Substitutions in a nanobody designed against NHP2-like protein 1

The target is NHP2-like protein 1, a eukaryotic RNA-binding protein.

Target sequence: MTEADVNPKAYPLADAQLTKTLLDLVQQSCNYKQLRKGANEATKTLNRGISEFIVMAADAEPLEIILHLPLLCEDKNVPYVFVRSKQALGRACGVSRPVIACSVTIKEGSQLKPQIQSVQQSIERLLV

Starting nanobody: EVQLVESGGGLVQPGGSLRLSCAASGFRFTFAAMSWVRQAPGKGLEWVADIRIGRGETYYVDSVKGRFTISRDNAKKSLYLQMNSLRAEDTAVYYCARASLAFGEDREIDHRGQGTLVTVSS

Predicted structure:
């Protein structure tokens, strides 16, 4: 899949290495009860100030149904990133259906905090 | 903890140029959309320009289009406003702010600096 196949509004887009790291962390976040699935649930976590970062799928059809999330993340100063596949994101979320957006949430004392912080820095580097 | 410090204002003649700077700290600057707003003497706040994260999509109020350029340097955590072809009506205190989703008159500005005065006068 080339960059020409991805909607340019799906920015920033994770490369293959970051995508693997993101999906692994999403799966672990689900196991630790630190994951909210779906665009509506992601919106709620942002409004409540409990989101660590947001992952979206660049192949959402239409992409416009999730494009309010980048704007909201910017307002809430929350990192966000696109991966290429809603099917892969759905599997990472532990469901058998596609997932177009999810939120990794804040949990005090989480064992995942170092990995979450590392991923947040990796996402930030995409924007340089 | 959030700090925004503006600089670069001064007295300039009509048609002149100034470059405003804003140093930011205490938040994830790279992930923040940023704005310049201004307040003319005796008037309310007027939104001037926005810059989105990343590739720097920019938006301007009609009265400054073609004359002002907003830019950012994420490595330096700095926001800039290049002002060219200045006019008397551009006289105002200019503030750096974190952007809101709203672009209307009822914009909420959670954090802004102390401002820098620009005076455009003969």
């Amino acid at each position: 899949m080339t960059e020409a196949d991805v909607n340019p509004k799906a920015y920033p887009l994770a490369d293959a290495q970051l995508t693997k790291t993101l999906l692994d962390l999403v799966q672990q976040s689900c196991n630790y009860k630190q994951l909210r699935k779906g665009a509506n649930e992601a919106t709620k976590t942002l409004n409540r100030g409990i989101s660590e970062f947001i992952v979206m799928a660049a192949d959402a059809e239409p992409l416009e149904i999730i494009l309010h999330l980048p704007l909201l993340c910017e307002d809430k100063n929350v990192p966000y990133v696109f991966v290429r596949s809603k099917q892969a994101l759905g599997r990472a979320c532990g469901v058998s259906r596609p997932v177009i957006a999810c939120s990794v949430t804040i949990k005090e004392g989480s064992q995942l905090k170092p990995q979450i912080q590392s991923v947040q820095q990796s996402i930030e580097r995409l924007l340089v | 903890e959030v700090q925004l410090v503006e600089s670069g204002g001064g007295l300039v003649q009509p048609g002149g140029s100034l470059r405003l700077s804003c140093a930011a700290s205490g938040f994830r600057f790279t992930f923040a959309a940023m704005s310049w707003v201004r307040q003319a003497p005796g008037k309310g706040l007027e939104w001037v320009a926005d810059i989105r994260i990343g590739r720097g999509e920019t938006y301007y109020v009609d009265s400054v289009k073609g004359r002002f350029t907003i830019s950012r340097d994420n490595a330096k955590k700095s926001l800039y406003l290049q002002m060219n072809s200045l006019r008397a009506e551009d006289t105002a205190v200019y503030y750096c702010a974190r952007a809101s989703l709203a672009f209307g008159e009822d914009r909420e500005i959670d954090h802004r600096g102390q401002g820098t005065l620009v005076t455009v006068s003969s």

All structures and outcomes here are computed, from predicted complexes assessed at their interface, and none is measured. Numbering runs sequentially along each chain and follows no antibody scheme.

The starting binder engages the target with all three CDR loops. In CDR1, Phe31 lies against a largely hydrophobic patch formed by target Pro79, Tyr80, Ile123, Glu124 and Leu127. Beside it, binder Arg28 hydrogen-bonds to target Asn77 and Gln120, and binder Thr30 to target Glu124. In CDR2, Arg52 forms a salt bridge with target Glu74, Ile53 rests on target Glu74 and Tyr80, and Arg55 leans on target Tyr11. In CDR3, Arg98 and Leu101 both reach target Asp75.

Each variant is made from and compared with the reference, the best design so far, which is initially the starting nanobody. Substitutions always belong to the binder.

What happens with p.Arg28Ser and p.Arg98Tyr?

Prediction: The pair is predicted to destabilize the complex strongly. In the reference, binder Arg28 spans target Asn77, Pro79 and Gln120, while binder Arg98 bonds to the backbone of target Asp75. Serine is probably too short for the first job, but the variant cannot be placed reliably, so its contacts are unknown.

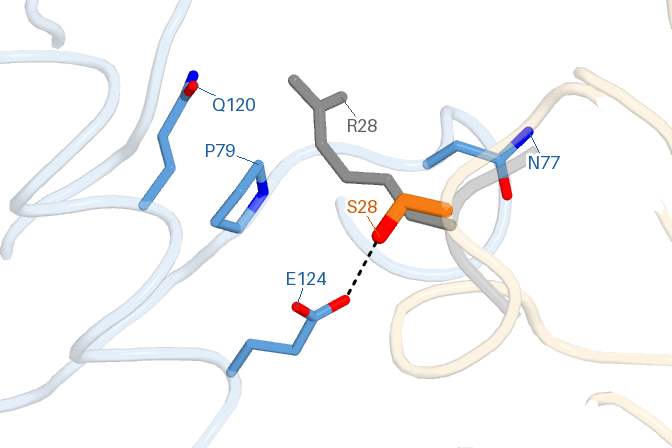
The p.Arg28Ser site, with the old side chain gray, the new one orange, and target Asn77, Pro79, Gln120 and Glu124 blue. Only one of the repeated predictions is pictured each time, with dashes for its possible hydrogen bonds; the text counts only contacts that most of the models share.

How does the binder fare with p.Ile53Arg and p.Ser100Met?

Prediction: A large destabilization is expected, and no dependable binding pose emerges. Binder Ser100 only grazes target Asp75, whereas binder Ile53 fits against target Glu74 and Tyr80. Arginine might pair with the glutamate, but may be too long for that space.

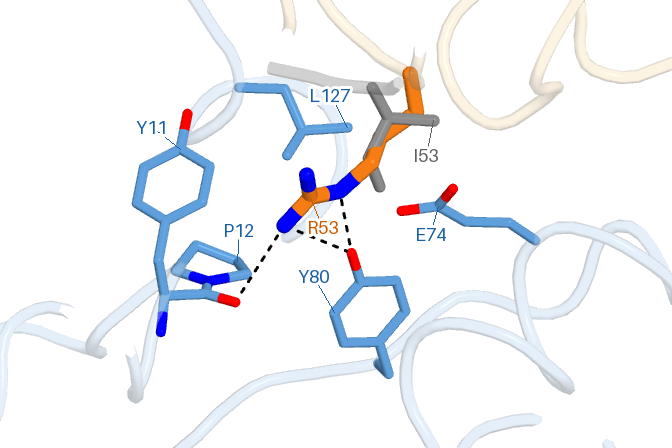
The p.Ile53Arg site with target Tyr11, Glu74, Tyr80 and Leu127.

What follows from p.Arg55Trp and p.Arg98Phe?

Prediction: These are predicted to destabilize the complex. Phenylalanine cannot reproduce the arginine's hydrogen bond to target Asp75, and tryptophan may fit poorly beside target Tyr11. Both explanations are tentative because the variant's placement is uncertain.

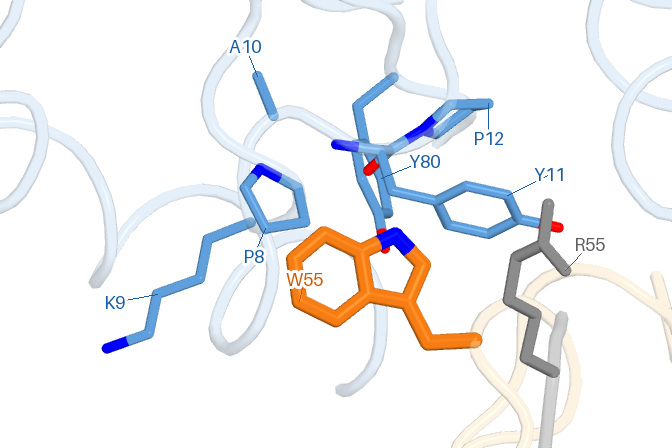
The p.Arg55Trp site, overlaid on the reference pose, with target Pro8, Lys9 and Tyr11.

What is the effect of p.Phe31Leu with p.Ile53Asn?

Prediction: Modelled stability stays about the same, and the reference stands. Binder Leu31 keeps target Pro79 and Glu124 but loses the rest of the patch. Binder Asn53 hydrogen-bonds to target Glu74 and Tyr80, and binder Ala102 gains contacts around target Leu71, so gains may offset losses.

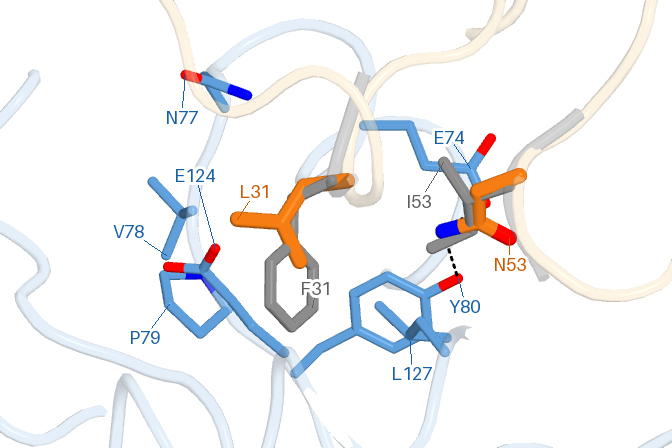
The p.Phe31Leu and p.Ile53Asn sites with target Glu74, Pro79, Tyr80 and Glu124.

What do p.Thr30Val and p.Ala33Ser do?

Prediction: They are predicted to leave stability essentially unchanged and are not kept. Valine preserves threonine's packing but lacks its hydroxyl for bonding to target Glu124. Binder Ser33 bonds to target Glu74 and binder Arg28 pairs with target Glu124, while binder Leu101 lets go of target Asp75.

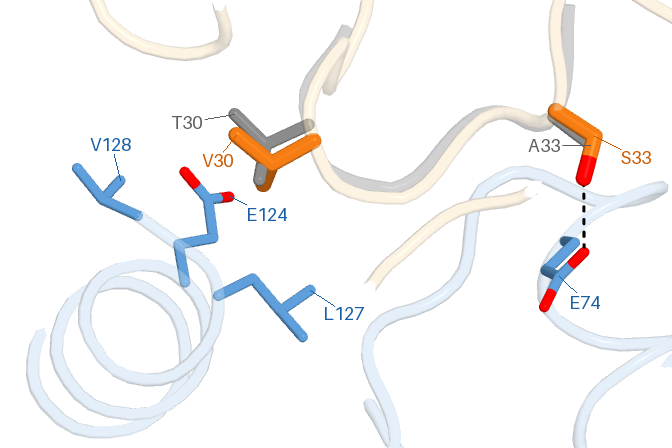
The p.Thr30Val and p.Ala33Ser sites with target Glu74, Glu124 and Leu127.

How does the complex respond to p.Arg28Asn and p.Phe31Asp?

Prediction: It is predicted to be far less stable, with no trustworthy pose. Aspartate replaces a ring on the hydrophobic patch with a negative charge near target Glu124, and asparagine lacks arginine's reach. Either could be costly.

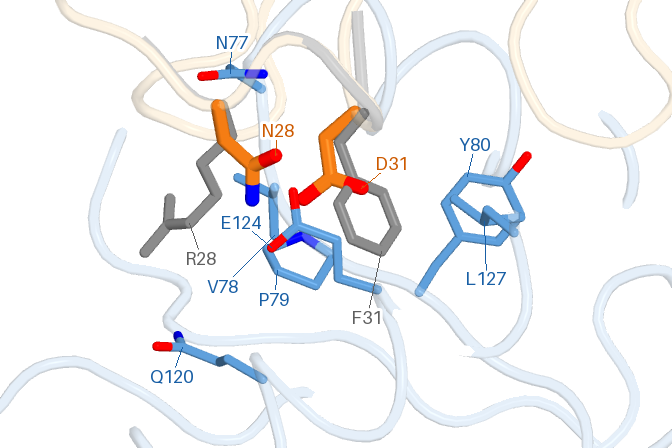
The p.Phe31Asp and p.Arg28Asn sites, overlaid on the reference pose, with target Asn77, Pro79 and Glu124.

What comes of p.Gly54Arg and p.Ala99Ser?

Prediction: This pair is predicted to stabilize the complex, and the variant becomes the reference. Where glycine offers almost no contact, binder Arg54 lies along target Tyr11 and bonds to the backbone of target Pro8, although binder Arg55 gives up its own packing on that tyrosine. Binder Ser99 has no lasting contact, so the arginine is the likelier contributor, though it is not tested alone.

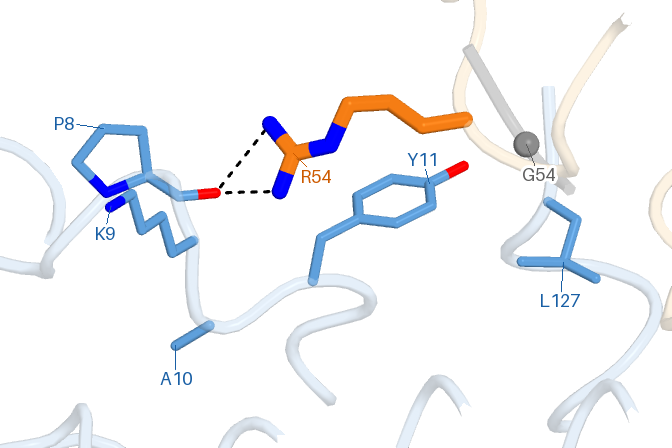
The p.Gly54Arg site with target Pro8, Lys9 and Tyr11.

What happens with p.Ile53Val and p.Arg55Pro?

Prediction: Stabilization is expected, and both are carried forward. Binder Val53 keeps target Glu74 and Leu127 while losing target Tyr80. Binder Pro55 settles against target Tyr11, though binder Arg54 loses its bond to target Pro8. Proline's compact ring may suit the aromatic surface and also stiffen the loop.

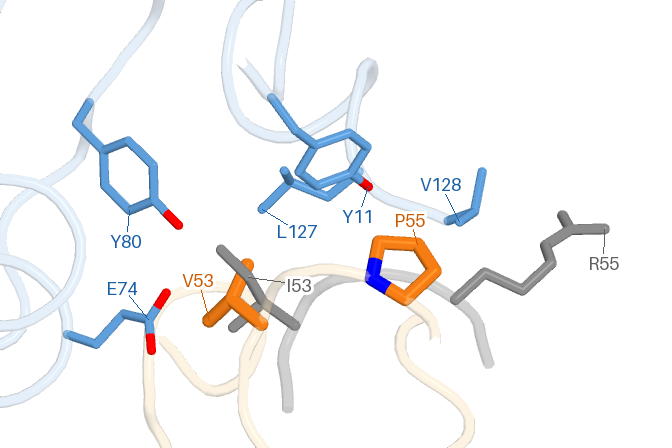
The p.Ile53Val and p.Arg55Pro sites with target Tyr11, Glu74, Tyr80 and Leu127.

How do p.Phe27Trp and p.Ser99Asp fare?

Prediction: They are predicted to destabilize the complex. Binder Asp99 sits close to target Asp75, where the like charges probably repel. Binder Trp27 gains packing on target Asn77, but binder Arg28 loses packing and a hydrogen bond there.

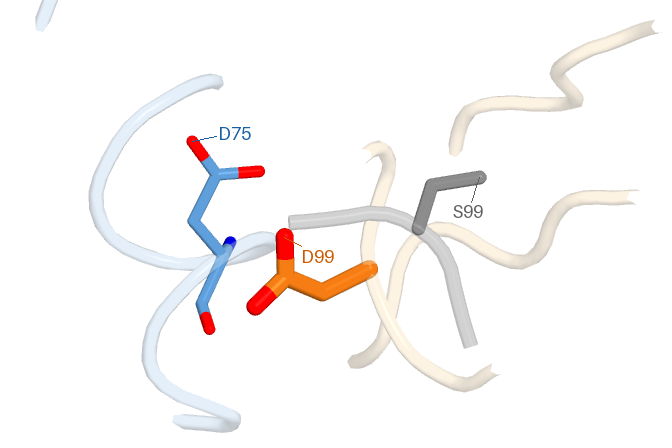
The p.Ser99Asp site with target Asp75.

What is the effect of p.Thr30Ser with p.Arg98Trp?

Prediction: Computed stability hardly moves, so the reference stays. Binder Ser30 retains the hydrogen bond to target Glu124 but no longer reaches target Leu127. Tryptophan rests on target Asn77, which the arginine only brushes in this reference, perhaps making an even trade.

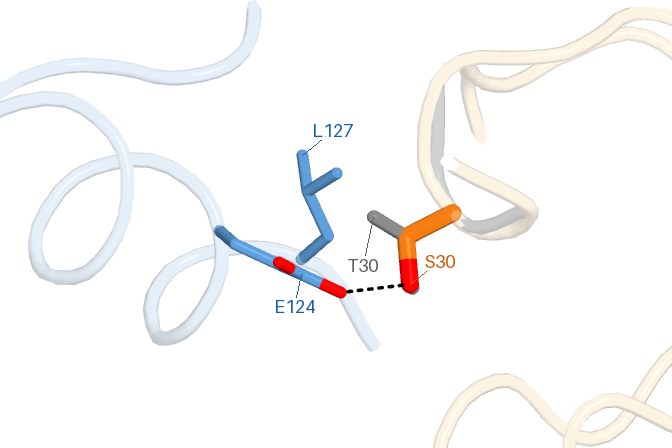
The p.Thr30Ser site with target Glu124 and Leu127.

What follows from p.Thr30Ala and p.Asp110Leu?

Prediction: Together they are predicted to stabilize the complex, giving a new reference. Binder Ala30 still touches target Glu124 and Leu127 without the hydrogen bond. Binder Leu110 meets target Asp75, where aspartate has no steady contact, and binder Arg98 and Ser100 gain bonds to target Glu74 and Asp75, respectively. Removing a negative charge may let CDR3 settle against this acidic helix.

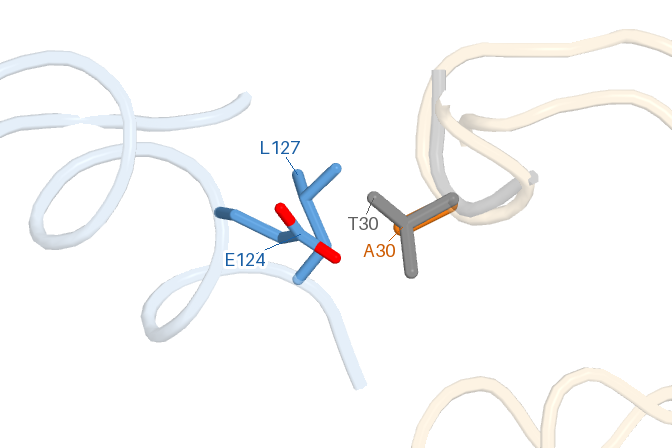
The p.Thr30Ala site with target Glu124 and Leu127.

What do p.Phe27Ser and p.Pro55Tyr do?

Prediction: They are predicted to destabilize the complex greatly, leaving its geometry unresolved. Tyrosine may be too bulky for proline's place on target Tyr11. Binder Phe27 scarcely meets the target, but could support the shape of CDR1 in a way serine cannot.

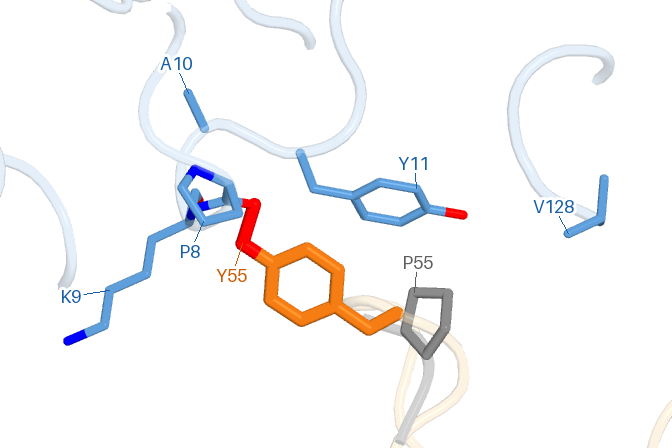
The p.Pro55Tyr site with target Pro8, Lys9, Tyr11 and Val128.

How does the complex respond to p.Ala102Gly and p.Glu105Asp?

Prediction: It is predicted to become more stable, and both substitutions join the reference. Binder residue 102 largely withdraws from target Leu71 as binder Phe103 moves onto it, and binder Arg28 regains a bond to the backbone of target Asn77. Glycine's flexibility may permit this rearrangement. Binder residue 105 has no persistent contact before or after, so its role is unexplained.

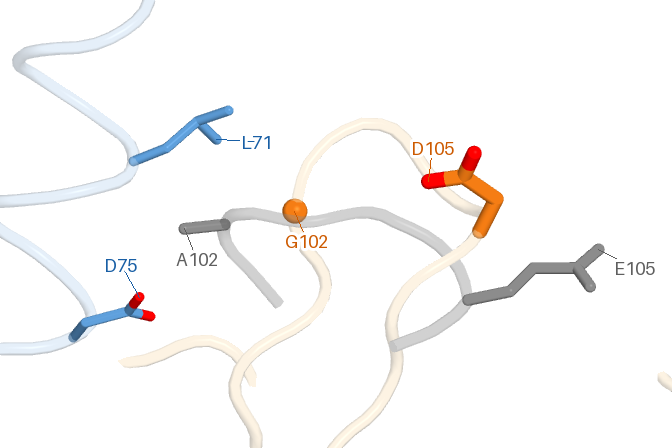
The p.Ala102Gly and p.Glu105Asp sites with target Leu71 and Asp75.

What comes of p.Arg54Ile and p.Ser99Glu?

Prediction: A less stable complex is expected. Isoleucine keeps target Tyr11 but loses the longer arginine's contact with target Lys9, and binder Arg28 drops a bond to target Asn77. Binder Glu99 only skims target Asp75, though its charge may still be unwelcome there.

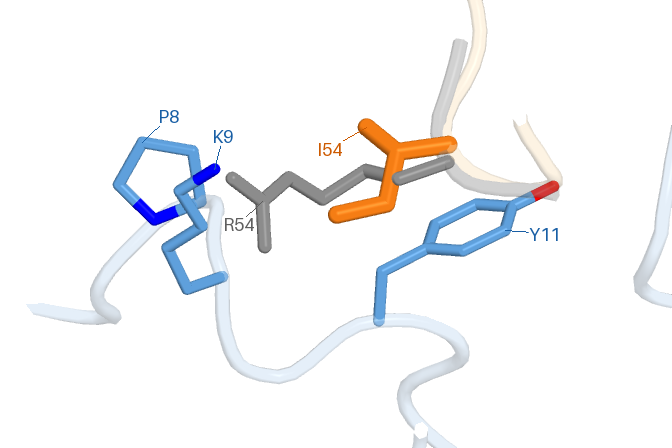
The p.Arg54Ile site with target Pro8, Lys9 and Tyr11.

What happens with p.Phe27Tyr and p.Phe31Tyr?

Prediction: The added hydroxyls are predicted to destabilize the complex. Binder Tyr31 keeps the whole patch and bonds to the backbone of target Glu124, binder Tyr27 rests on target Asn77, and binder Ala30 loses target Glu124. These contacts do not readily explain the result.

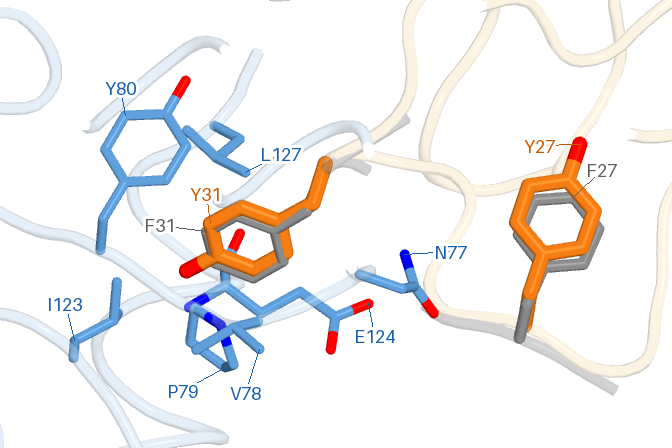
The p.Phe31Tyr and p.Phe27Tyr sites with target Asn77, Pro79, Tyr80 and Glu124.

How does the binder fare with p.Arg52Leu and p.Val53Asp?

Prediction: Severe destabilization is expected, and the binder cannot be positioned with confidence. In the reference, binder Arg52 has only a glancing contact with target Leu71, while binder Val53 lies against target Glu74 and Leu127. Aspartate would face a like charge and a hydrophobic neighbor, probably suiting neither.

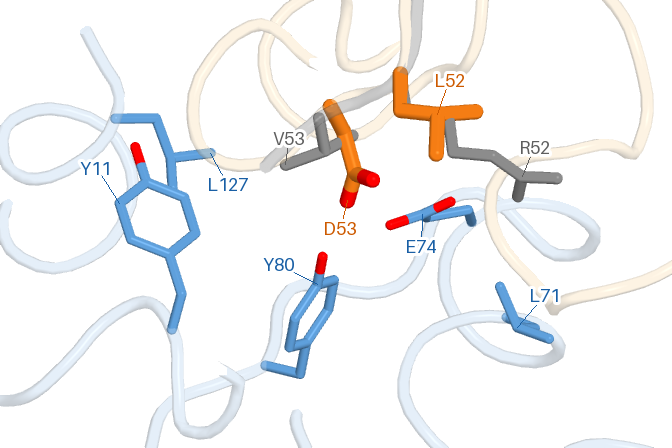
The p.Val53Asp and p.Arg52Leu sites, overlaid on the reference pose, with target Leu71, Glu74 and Leu127.

What is the effect of p.Val53Trp with p.Arg98His?

Prediction: This combination is predicted to destabilize the complex strongly. Tryptophan touches more than valine, adding target Tyr11, Pro12 and Tyr80, but binder Ala30, Phe31 and Arg54 each lose packing, which suggests crowding. Histidine also forfeits the arginine's bonds to the backbone of target Glu74 and Asp75. More contact at one position need not mean a better interface.

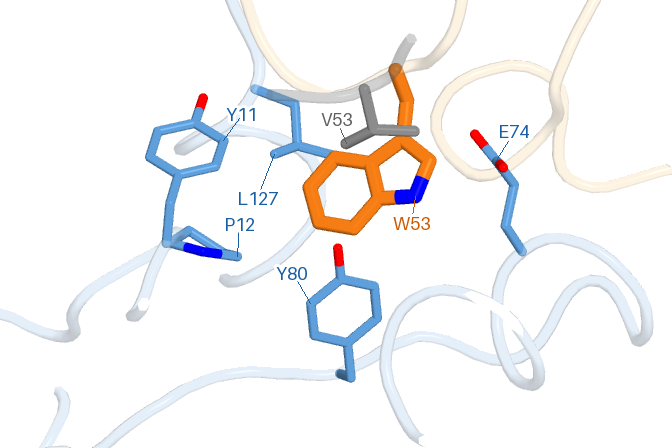
The p.Val53Trp site with target Tyr11, Pro12, Glu74, Tyr80 and Leu127.

What do p.Ala30Val and p.Pro55Val do?

Prediction: No appreciable change in stability is expected, and neither is kept. Binder Val30 touches the same residues as alanine, while binder Val55 only brushes target Tyr11. Elsewhere, binder Arg28 trades a bond to target Asn77 for a salt bridge with target Glu124, one of several shifts that may cancel.

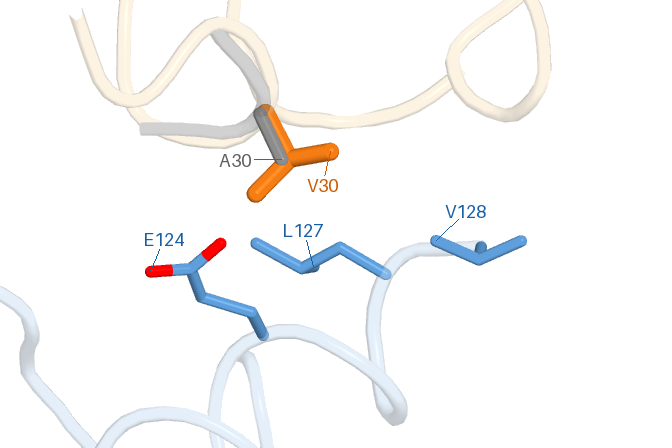
The p.Ala30Val site with target Glu124, Leu127 and Val128.

The best design carries p.Thr30Ala, p.Ile53Val, p.Gly54Arg, p.Arg55Pro, p.Ala99Ser, p.Ala102Gly, p.Glu105Asp and p.Asp110Leu. Its interface is confidently modelled, and its complex is predicted to be far more stable than the starting one.

Its sequence: EVQLVESGGGLVQPGGSLRLSCAASGFRFAFAAMSWVRQAPGKGLEWVADIRVRPGETYYVDSVKGRFTISRDNAKKSLYLQMNSLRAEDTAVYYCARSSLGFGDDREILHRGQGTLVTVSS

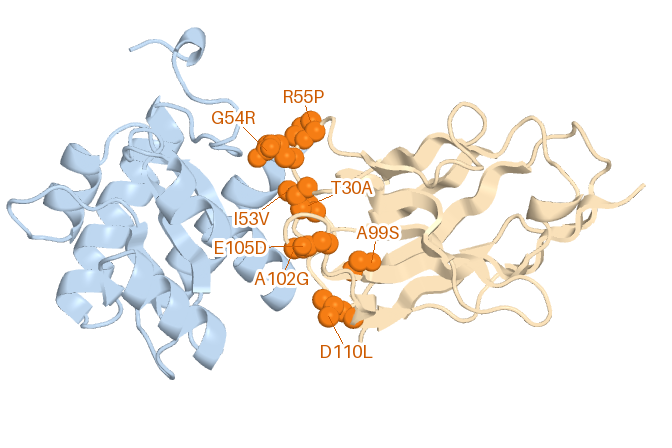
The whole final complex, with the target pale blue, the binder pale orange and side chains that differ from the start as orange spheres.

The predictions favor a CDR1 with Phe31 on the target's hydrophobic patch and Arg28 along target Asn77 and Pro79. Binder position 30 accepts several small side chains and needs no hydroxyl. In CDR2, they favor compact Val53 against target Glu74 and Leu127, long Arg54 across target Lys9 and Tyr11, and a small residue such as Pro55 beside that tyrosine. Framework Asn74 of the binder adds a bond to the backbone of target Val128.

In CDR3, they favor hydrogen-bond donors, Arg98 and Ser100, facing target Glu74 and Asp75, together with an uncharged binder residue 110 and a flexible binder Gly102 that may help neighboring Phe103 reach target Leu71.

Because substitutions come in pairs, individual lessons remain inferences. With that caution, the predictions argue against acidic side chains at binder positions 31, 53 and 99, very large ones at 53, bulky aromatics at 55, and shortening binder Arg28.